Student: The target is the putative chaperone-modulator protein CbpM from Legionella.

Target sequence: MDDKEILTGTLLDESTTISFLEVCRQYQLPQELLFELIEHGIIQVQGKNIKQMRFDYRMLSRIQSAARLKEDLGINLPGIAVILDLLEELQQIRDELRILQRQIDHS

Starting binder sequence: PSLSPEELLENFEEQAERYEGKVADAEKFTEEQMEQIVEYLRKRFGPDADPEVLQRMARAIIIILVAAGFPVDLLLAQ

Predicted structure:
Amino acid sequence: MDDKEILTGTLLDESTTISFLEVCRQYQLPQELLFELIEHGIIQVQGKNIKQMRFDYRMLSRIQSAARLKEDLGINLPGIAVILDLLEELQQIRDELRILQRQIDHS
Amino acid sequence: PSLSPEELLENFEEQAERYEGKVADAEKFTEEQMEQIVEYLRKRFGPDADPEVLQRMARAIIIILVAAGFPVDLLLAQ
């Protein structure tokens, strides 16, 4: 049961994944940076090689954040992992609070 | 490839120092927000991590997040 498999890129097209090279093109990323993110486990992607790798919407947001932390702020890859995981934790807390607020408003 | 909390702190503080003058709004974070970040760091690094290292790391991370333009309201604990 993999309910956290949120393939819901509904804003862009929920069923669409894009390739390694397309990610690099659309987000103007150095290919080496994206490869490092994958090698360090910061981005978990399906596929054994560049041609097979597919990225969904949730991965794109994380990749963009990683790129900003690395290239704009100079944070090392282990630090990027800490920060990105922290951001994900905070986002989950915020989403849970929004759900509870909606329940209170419906009461 | 994992680094110790002390090694990570060194990089975080080095980067945060570069942005101290740009992030006046970092003082808006409450003790509750700091506590949430420290608790996350404690979970990540384990109970043996030095509490003062985690506190400094949380502060440096906040400065970094503000400097990078991340939505700081995500850090509200209330």

Tutor: Every structure and binding effect discussed here is a computed prediction, not a measurement.

Student: Binder Tyr40 rests against target Asp85 and Leu86 and hydrogen bonds to the backbone of Val82 and Leu86. Does the tyrosine 40 to phenylalanine variant lose predicted affinity?

Tutor: No, it gains predicted affinity and becomes the incumbent, the best design so far and the one we build on. Phe40 gives up the hydrogen bonds but packs against target Asp85, Leu86 and Glu89. This site probably values nonpolar packing over a hydroxyl, which is costly to remove from water.

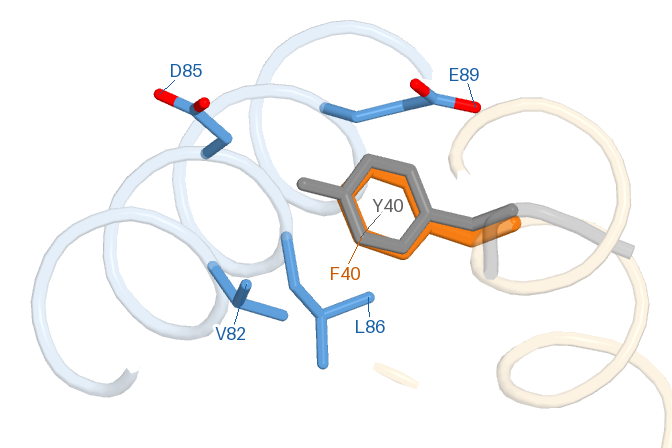
Tyrosine 40 to phenylalanine, with the old side chain gray, the new one orange, and target Val82, Asp85, Leu86 and Glu89 blue. Throughout, dashed lines are the polar contacts of just the one model drawn; the text follows the consensus of the predictions, so the two can differ.

Student: Given those three contacts, is it true that phenylalanine 40 to methionine would leave binding unaffected?

Tutor: Yes, predicted binding is essentially unaffected, so Phe40 stays. Met40 trades target Asp85 for Leu90, and binder Leu41 picks up target Leu86. A flexible hydrophobic chain seems able to replace the ring.

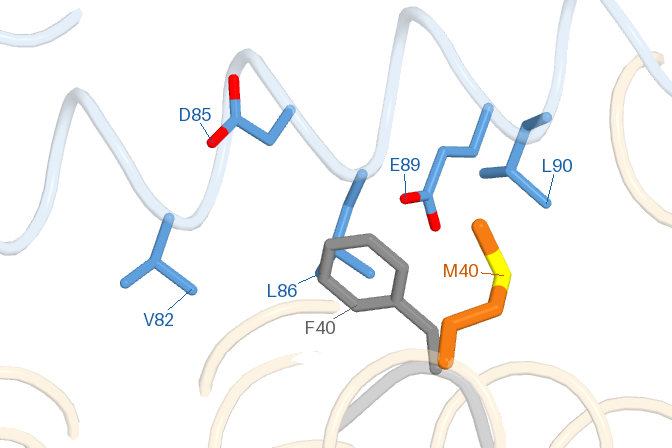
Phenylalanine 40 to methionine, near target Asp85, Leu86, Glu89 and Leu90.

Student: Binder Phe12 covers target Ile75, Gly79, Val82 and Ile83. Binder Ala68 touches target Leu73, and its backbone hydrogen bonds to target Arg68. Tighter or looser after phenylalanine 12 to leucine with alanine 68 to tryptophan?

Tutor: Much looser, by prediction. Leu12 only grazes target Gly79. Trp68 spreads over target Ser65, Arg68, Leu69 and Leu73 but loses the hydrogen bond, and binder Phe70 leaves target Ser65. Lost packing at 12 and crowding at 68 may both contribute.

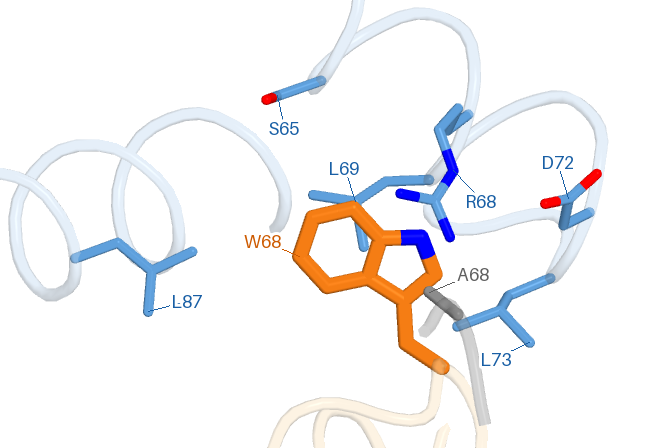
Alanine 68 to tryptophan, near target Ser65, Arg68, Leu69 and Leu73.

Student: Binder Ile61 meets target Ile83, while Phe40 lies against target Asp85, Leu86 and Glu89. What would phenylalanine 40 to tryptophan with isoleucine 61 to tyrosine do to complex formation?

Tutor: It is predicted to be strongly disfavored. The binder cannot be placed reliably, so the new contacts are unknown. Two enlarged side chains may overfill the interface, but neither can be singled out.

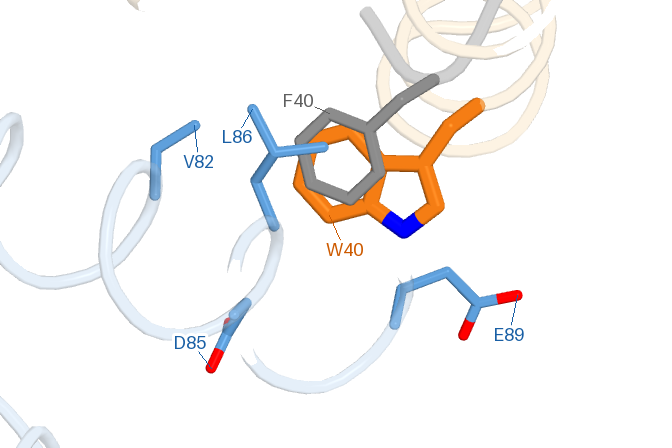
Phenylalanine 40 to tryptophan, with target Val82, Asp85, Leu86 and Glu89.

Student: Binder Leu3, in a loop, touches target Pro78. Would leucine 3 to tryptophan, together with phenylalanine 40 to leucine, be a gain or a loss?

Tutor: Neither one, as modelled, and the incumbent stays. Trp3 still touches only Pro78, while Leu40 reaches target Leu86, Glu89, Leu90 and Ile93. Position 40 again appears to accept a medium-sized hydrophobic group.

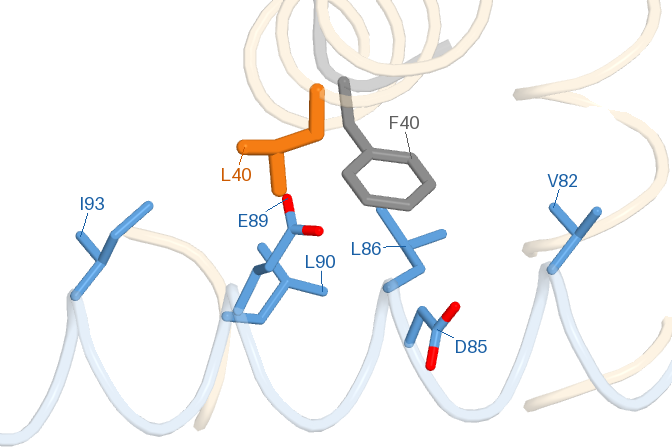
Phenylalanine 40 to leucine, near target Leu86, Glu89, Leu90 and Ile93.

Student: Binder Tyr19, on the first helix with Phe12, leans on target Leu73. With phenylalanine 12 to histidine and tyrosine 19 to glutamine, does the variant hold on as well as before?

Tutor: Yes, just as well in the prediction, though it is not adopted. His12 contacts target Gly79 and hydrogen bonds to its backbone, and Gln19 keeps Leu73. Binder Ile64 gains target Leu73 and Ile83, and binder Ala67 also gains Leu73. These additions may offset the reduced packing at 12.

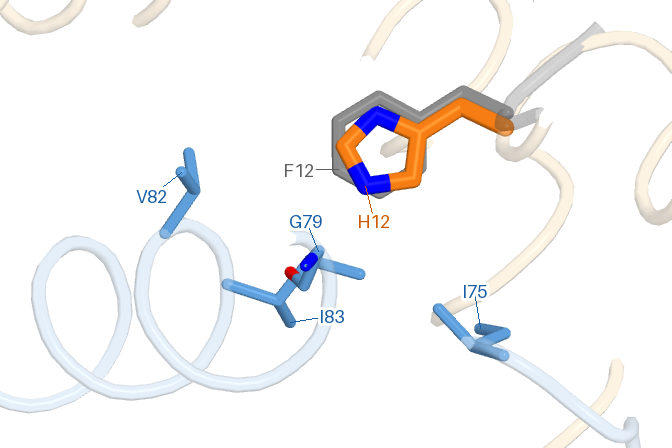
Phenylalanine 12 to histidine, near target Ile75, Gly79, Val82 and Ile83.

Student: Binder Ile37, on the third helix, contacts target Leu86. Does isoleucine 37 to leucine, with tyrosine 19 to tryptophan beside target Leu73, cost affinity?

Tutor: Yes, a great deal of predicted affinity is lost. Both new residues keep the old partners, so the contacts do not explain the drop.

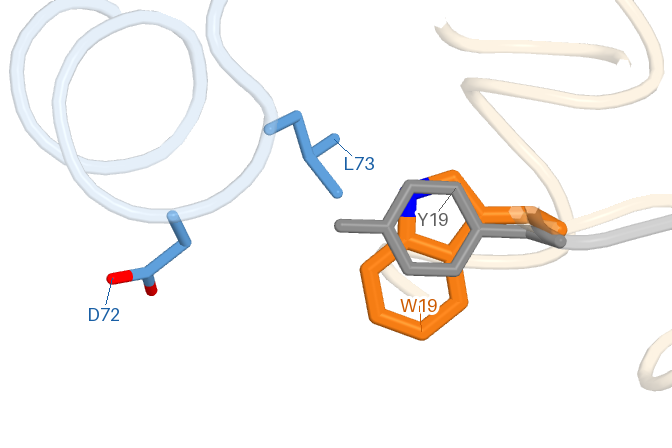
Tyrosine 19 to tryptophan, near target Asp72 and Leu73.

Student: Returning to the binder's rings over target Gly79 and Leu73, would phenylalanine 12 to leucine with tyrosine 19 to phenylalanine leave binding unaffected?

Tutor: No, binding is expected to drop. Phe19 keeps Leu73, but Leu12 again hardly reaches Gly79. The vacated hydrophobic patch is a plausible cause, although the substitutions are not separated.

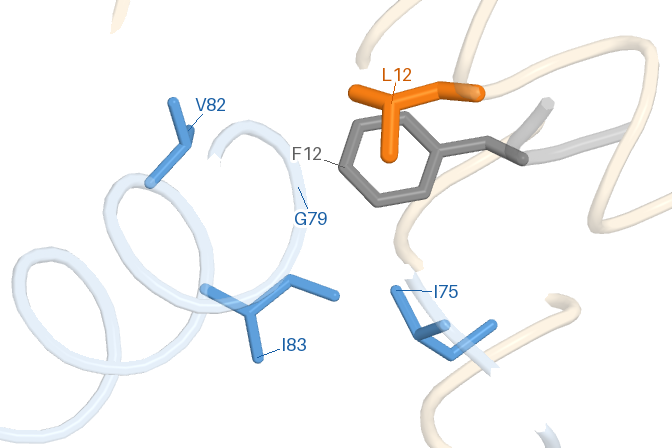
Phenylalanine 12 to leucine, near target Ile75, Gly79, Val82 and Ile83.

Student: Binder Ala68 sits on the fourth helix against target Arg68 and Leu73. Tighter or looser after alanine 68 to valine alone?

Tutor: Far looser, as computed. Val68 keeps the backbone hydrogen bond and the Leu73 contact, while binder Gln15 loses target Ile75. Together with the tryptophan variant, this suggests that there is room only for a small side chain. Valine also suits helices less well than alanine.

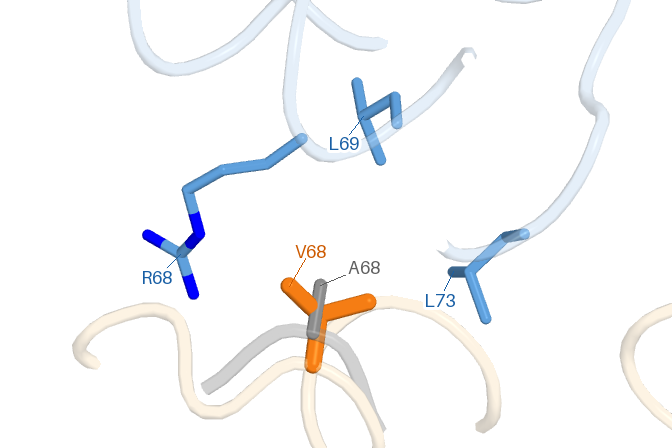
Alanine 68 to valine, near target Arg68, Leu69 and Leu73.

Student: Binder Phe70 reaches from a loop to target Ser65 and Leu87. Predict the effect of phenylalanine 70 to serine on complex formation.

Tutor: It is predicted to be disfavored. Ser70 makes no lasting contact with the target, presumably being too short and polar to cover Leu87.

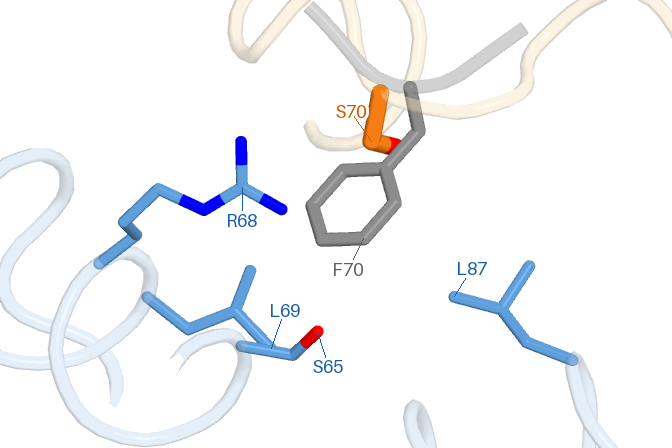
Phenylalanine 70 to serine, with target Ser65, Leu69 and Leu87.

Student: Next door, binder Gly69 just brushes target Arg68. Would glycine 69 to tyrosine be a gain or a loss?

Tutor: A predicted loss. Tyr69 hydrogen bonds to target Ser65 and lies against Leu87, so the new contacts do not account for it. Perhaps the loop needs a backbone shape that glycine adopts more easily.

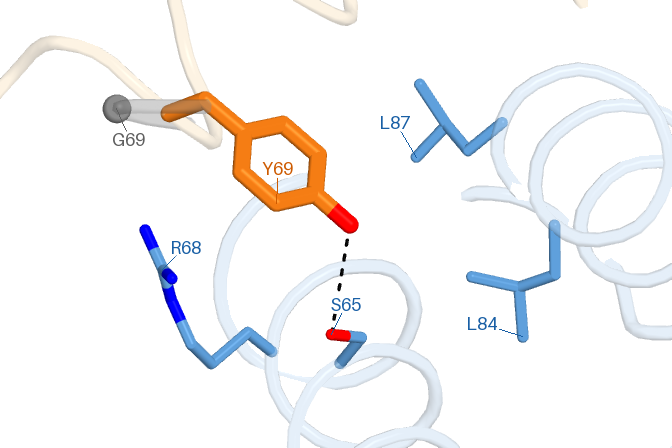
Glycine 69 to tyrosine, near target Ser65, Arg68 and Leu87.

Student: Binder Arg44 forms a salt bridge with target Asp85 and, like Phe12, touches target Val82. After phenylalanine 12 to isoleucine and arginine 44 to lysine, does the variant hold on as well?

Tutor: No, it is predicted to hold on less well. Lys44 preserves both interactions, whereas Ile12 only skims target Ile75 and Gly79. That makes position 12 the likelier cause.

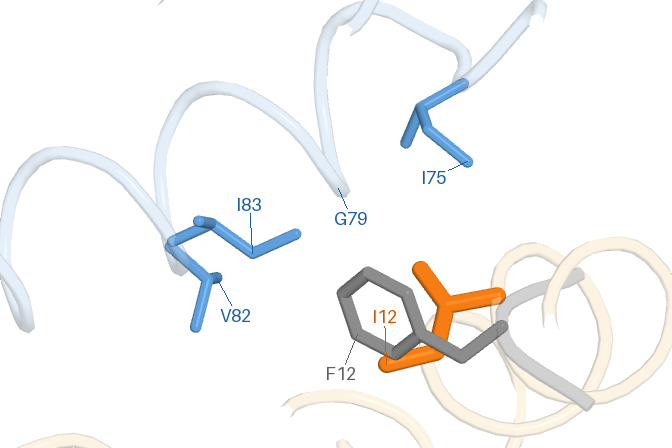
Phenylalanine 12 to isoleucine, near target Ile75, Gly79, Val82 and Ile83.

Student: On the first helix, binder Leu8 touches target Pro78, and binder Asn11 touches target Asn76. Does leucine 8 to histidine with asparagine 11 to histidine lose affinity?

Tutor: No, predicted affinity rises, and both histidines join Phe40 in the new incumbent. His8 keeps Pro78, while His11 packs against target Ile75 and Asn76 and hydrogen bonds to the Asn76 backbone. A polar ring may suit this target loop by offering both packing and hydrogen bonding, but the credit belongs to the pair.

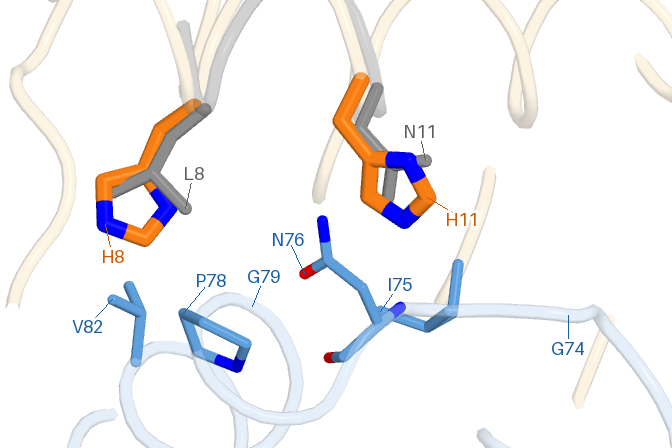
Leucine 8 to histidine and asparagine 11 to histidine, near target Ile75, Asn76 and Pro78.

Student: Binder Lys28 and Phe29 have no persistent target partners. Is it true that lysine 28 to aspartate with phenylalanine 29 to leucine would leave binding unaffected?

Tutor: Yes, essentially unaffected in the prediction, so the incumbent stands. Neither replacement engages the target, which probably explains the tolerance.

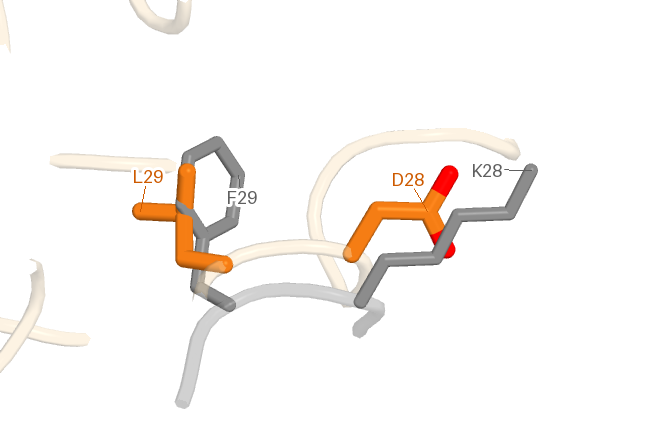
Lysine 28 to aspartate and phenylalanine 29 to leucine, with no target residue close enough to show.

Student: In this incumbent, Phe12 covers target Gly79, Val82 and Ile83. Tighter or looser after phenylalanine 12 to isoleucine by itself?

Tutor: Looser, as modelled. Ile12 retains just a glancing contact with Gly79, and here the substitution is isolated. Glycine's lack of a side chain likely leaves a hollow that a flat ring fits better than a branched chain, consistent with the histidine 12 variant holding level.

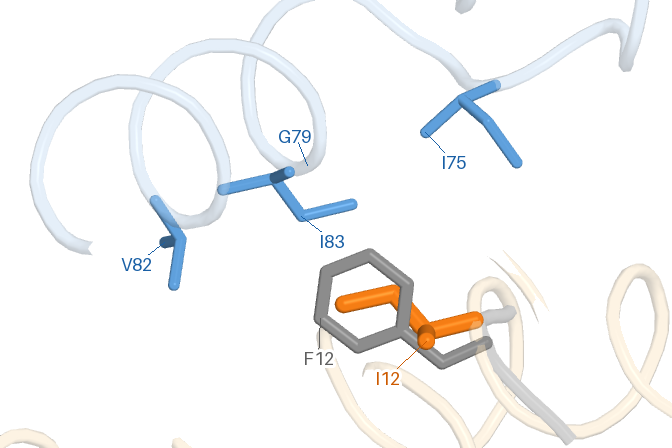
Phenylalanine 12 to isoleucine, with target Gly79, Val82 and Ile83.

Student: Binder Gln36 lightly touches target Leu90. Would glutamine 36 to glutamate be a gain or a loss?

Tutor: Neither one is predicted, and Gln36 stays. Glu36 rests more fully on Leu90, but leucine offers its charge no partner, which may be why little changes.

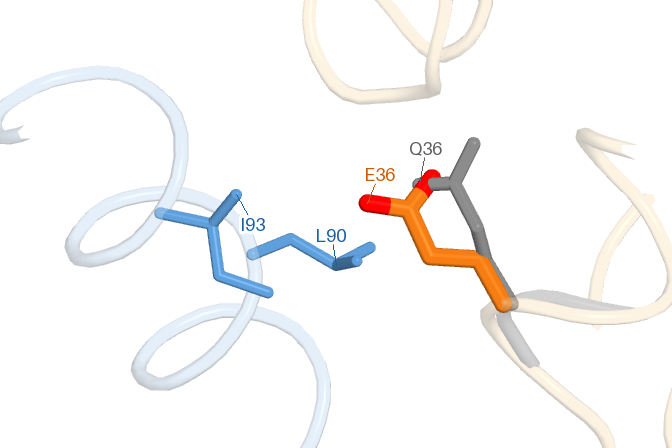
Glutamine 36 to glutamate, near target Leu90 and Ile93.

Student: Binder Lys43 forms a salt bridge with target Glu89, while binder Lys22 has no regular target contact. How would lysine 22 to arginine with lysine 43 to arginine affect complex formation?

Tutor: It is predicted to be disfavored. Arg43 keeps the bridge and Arg22 remains unengaged. Elsewhere, binder Leu74 loses its backbone hydrogen bond to target Arg94, and binder Leu76 loses target Leu90. Those losses may matter, though their link to the substitutions is unclear.

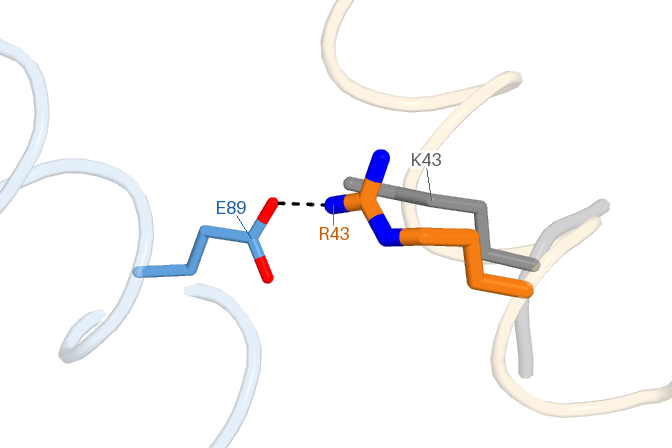
Lysine 43 to arginine, near target Glu89.

Student: Suppose lysine 43 to arginine, opposite target Glu89, comes instead with lysine 28 to aspartate, off the interface. Does that variant hold on as well as the incumbent?

Tutor: Yes, just as well by prediction, so the incumbent is kept. Arg43 again pairs with Glu89, suggesting that either positive side chain serves. That points toward arginine 22 in the previous variant, without isolating it.

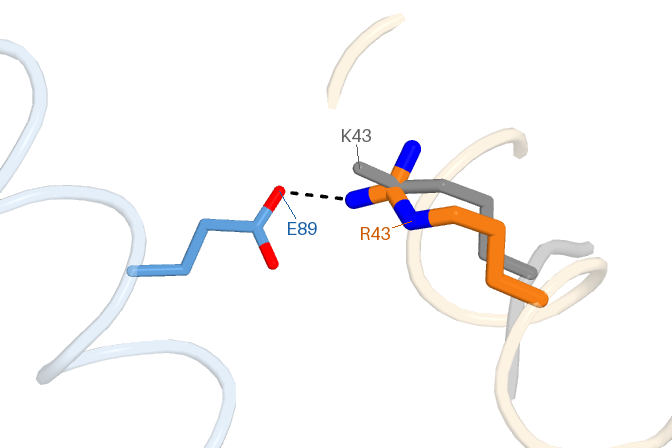
Lysine 43 to arginine, shown with target Glu89.

Student: Which design is best overall?

Tutor: The incumbent, carrying tyrosine 40 to phenylalanine, leucine 8 to histidine and asparagine 11 to histidine. Its predicted binding is far better than the starting design's, and its interface is modelled with confidence.

Its sequence: PSLSPEEHLEHFEEQAERYEGKVADAEKFTEEQMEQIVEFLRKRFGPDADPEVLQRMARAIIIILVAAGFPVDLLLAQ

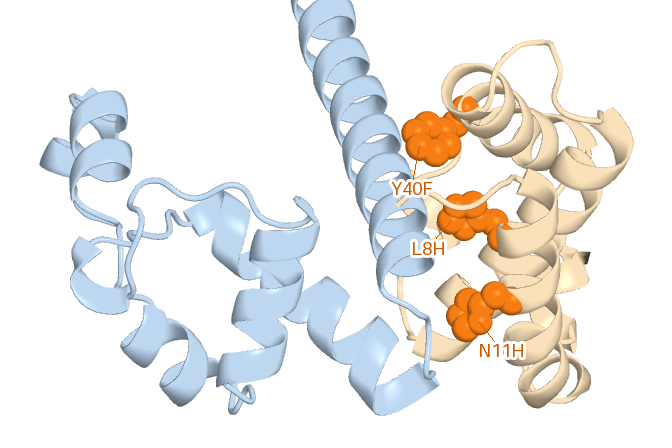
The whole final complex, with the target pale blue, the binder pale orange, and side chains that differ from the start as orange spheres.

Student: So what does this target want from a binder?

Tutor: The predictions favor hydrophobic cover along the target helix from Pro78 to Leu90. That means a flat ring at binder position 12 over target Gly79, Val82 and Ile83, phenylalanine or a similarly sized nonpolar group at 40 against target Leu86, and phenylalanine at 70 on target Leu87. Binder Ile37, Ile61, Ile64 and Leu65 complete the modelled core.

Around it, they favor histidines at 8 and 11 together, beside target Pro78 and Asn76. Positive residues at 43 and 44 pair with target Glu89 and Asp85, although no variant removes those charges.

They argue against branched chains at 12, bulk beyond alanine at 68, tyrosine for glycine at 69 and serine at 70. They also strongly disfavor tryptophan 40 with tyrosine 61, and tryptophan 19 with leucine 37. Larger side chains can add contacts here and still weaken predicted binding.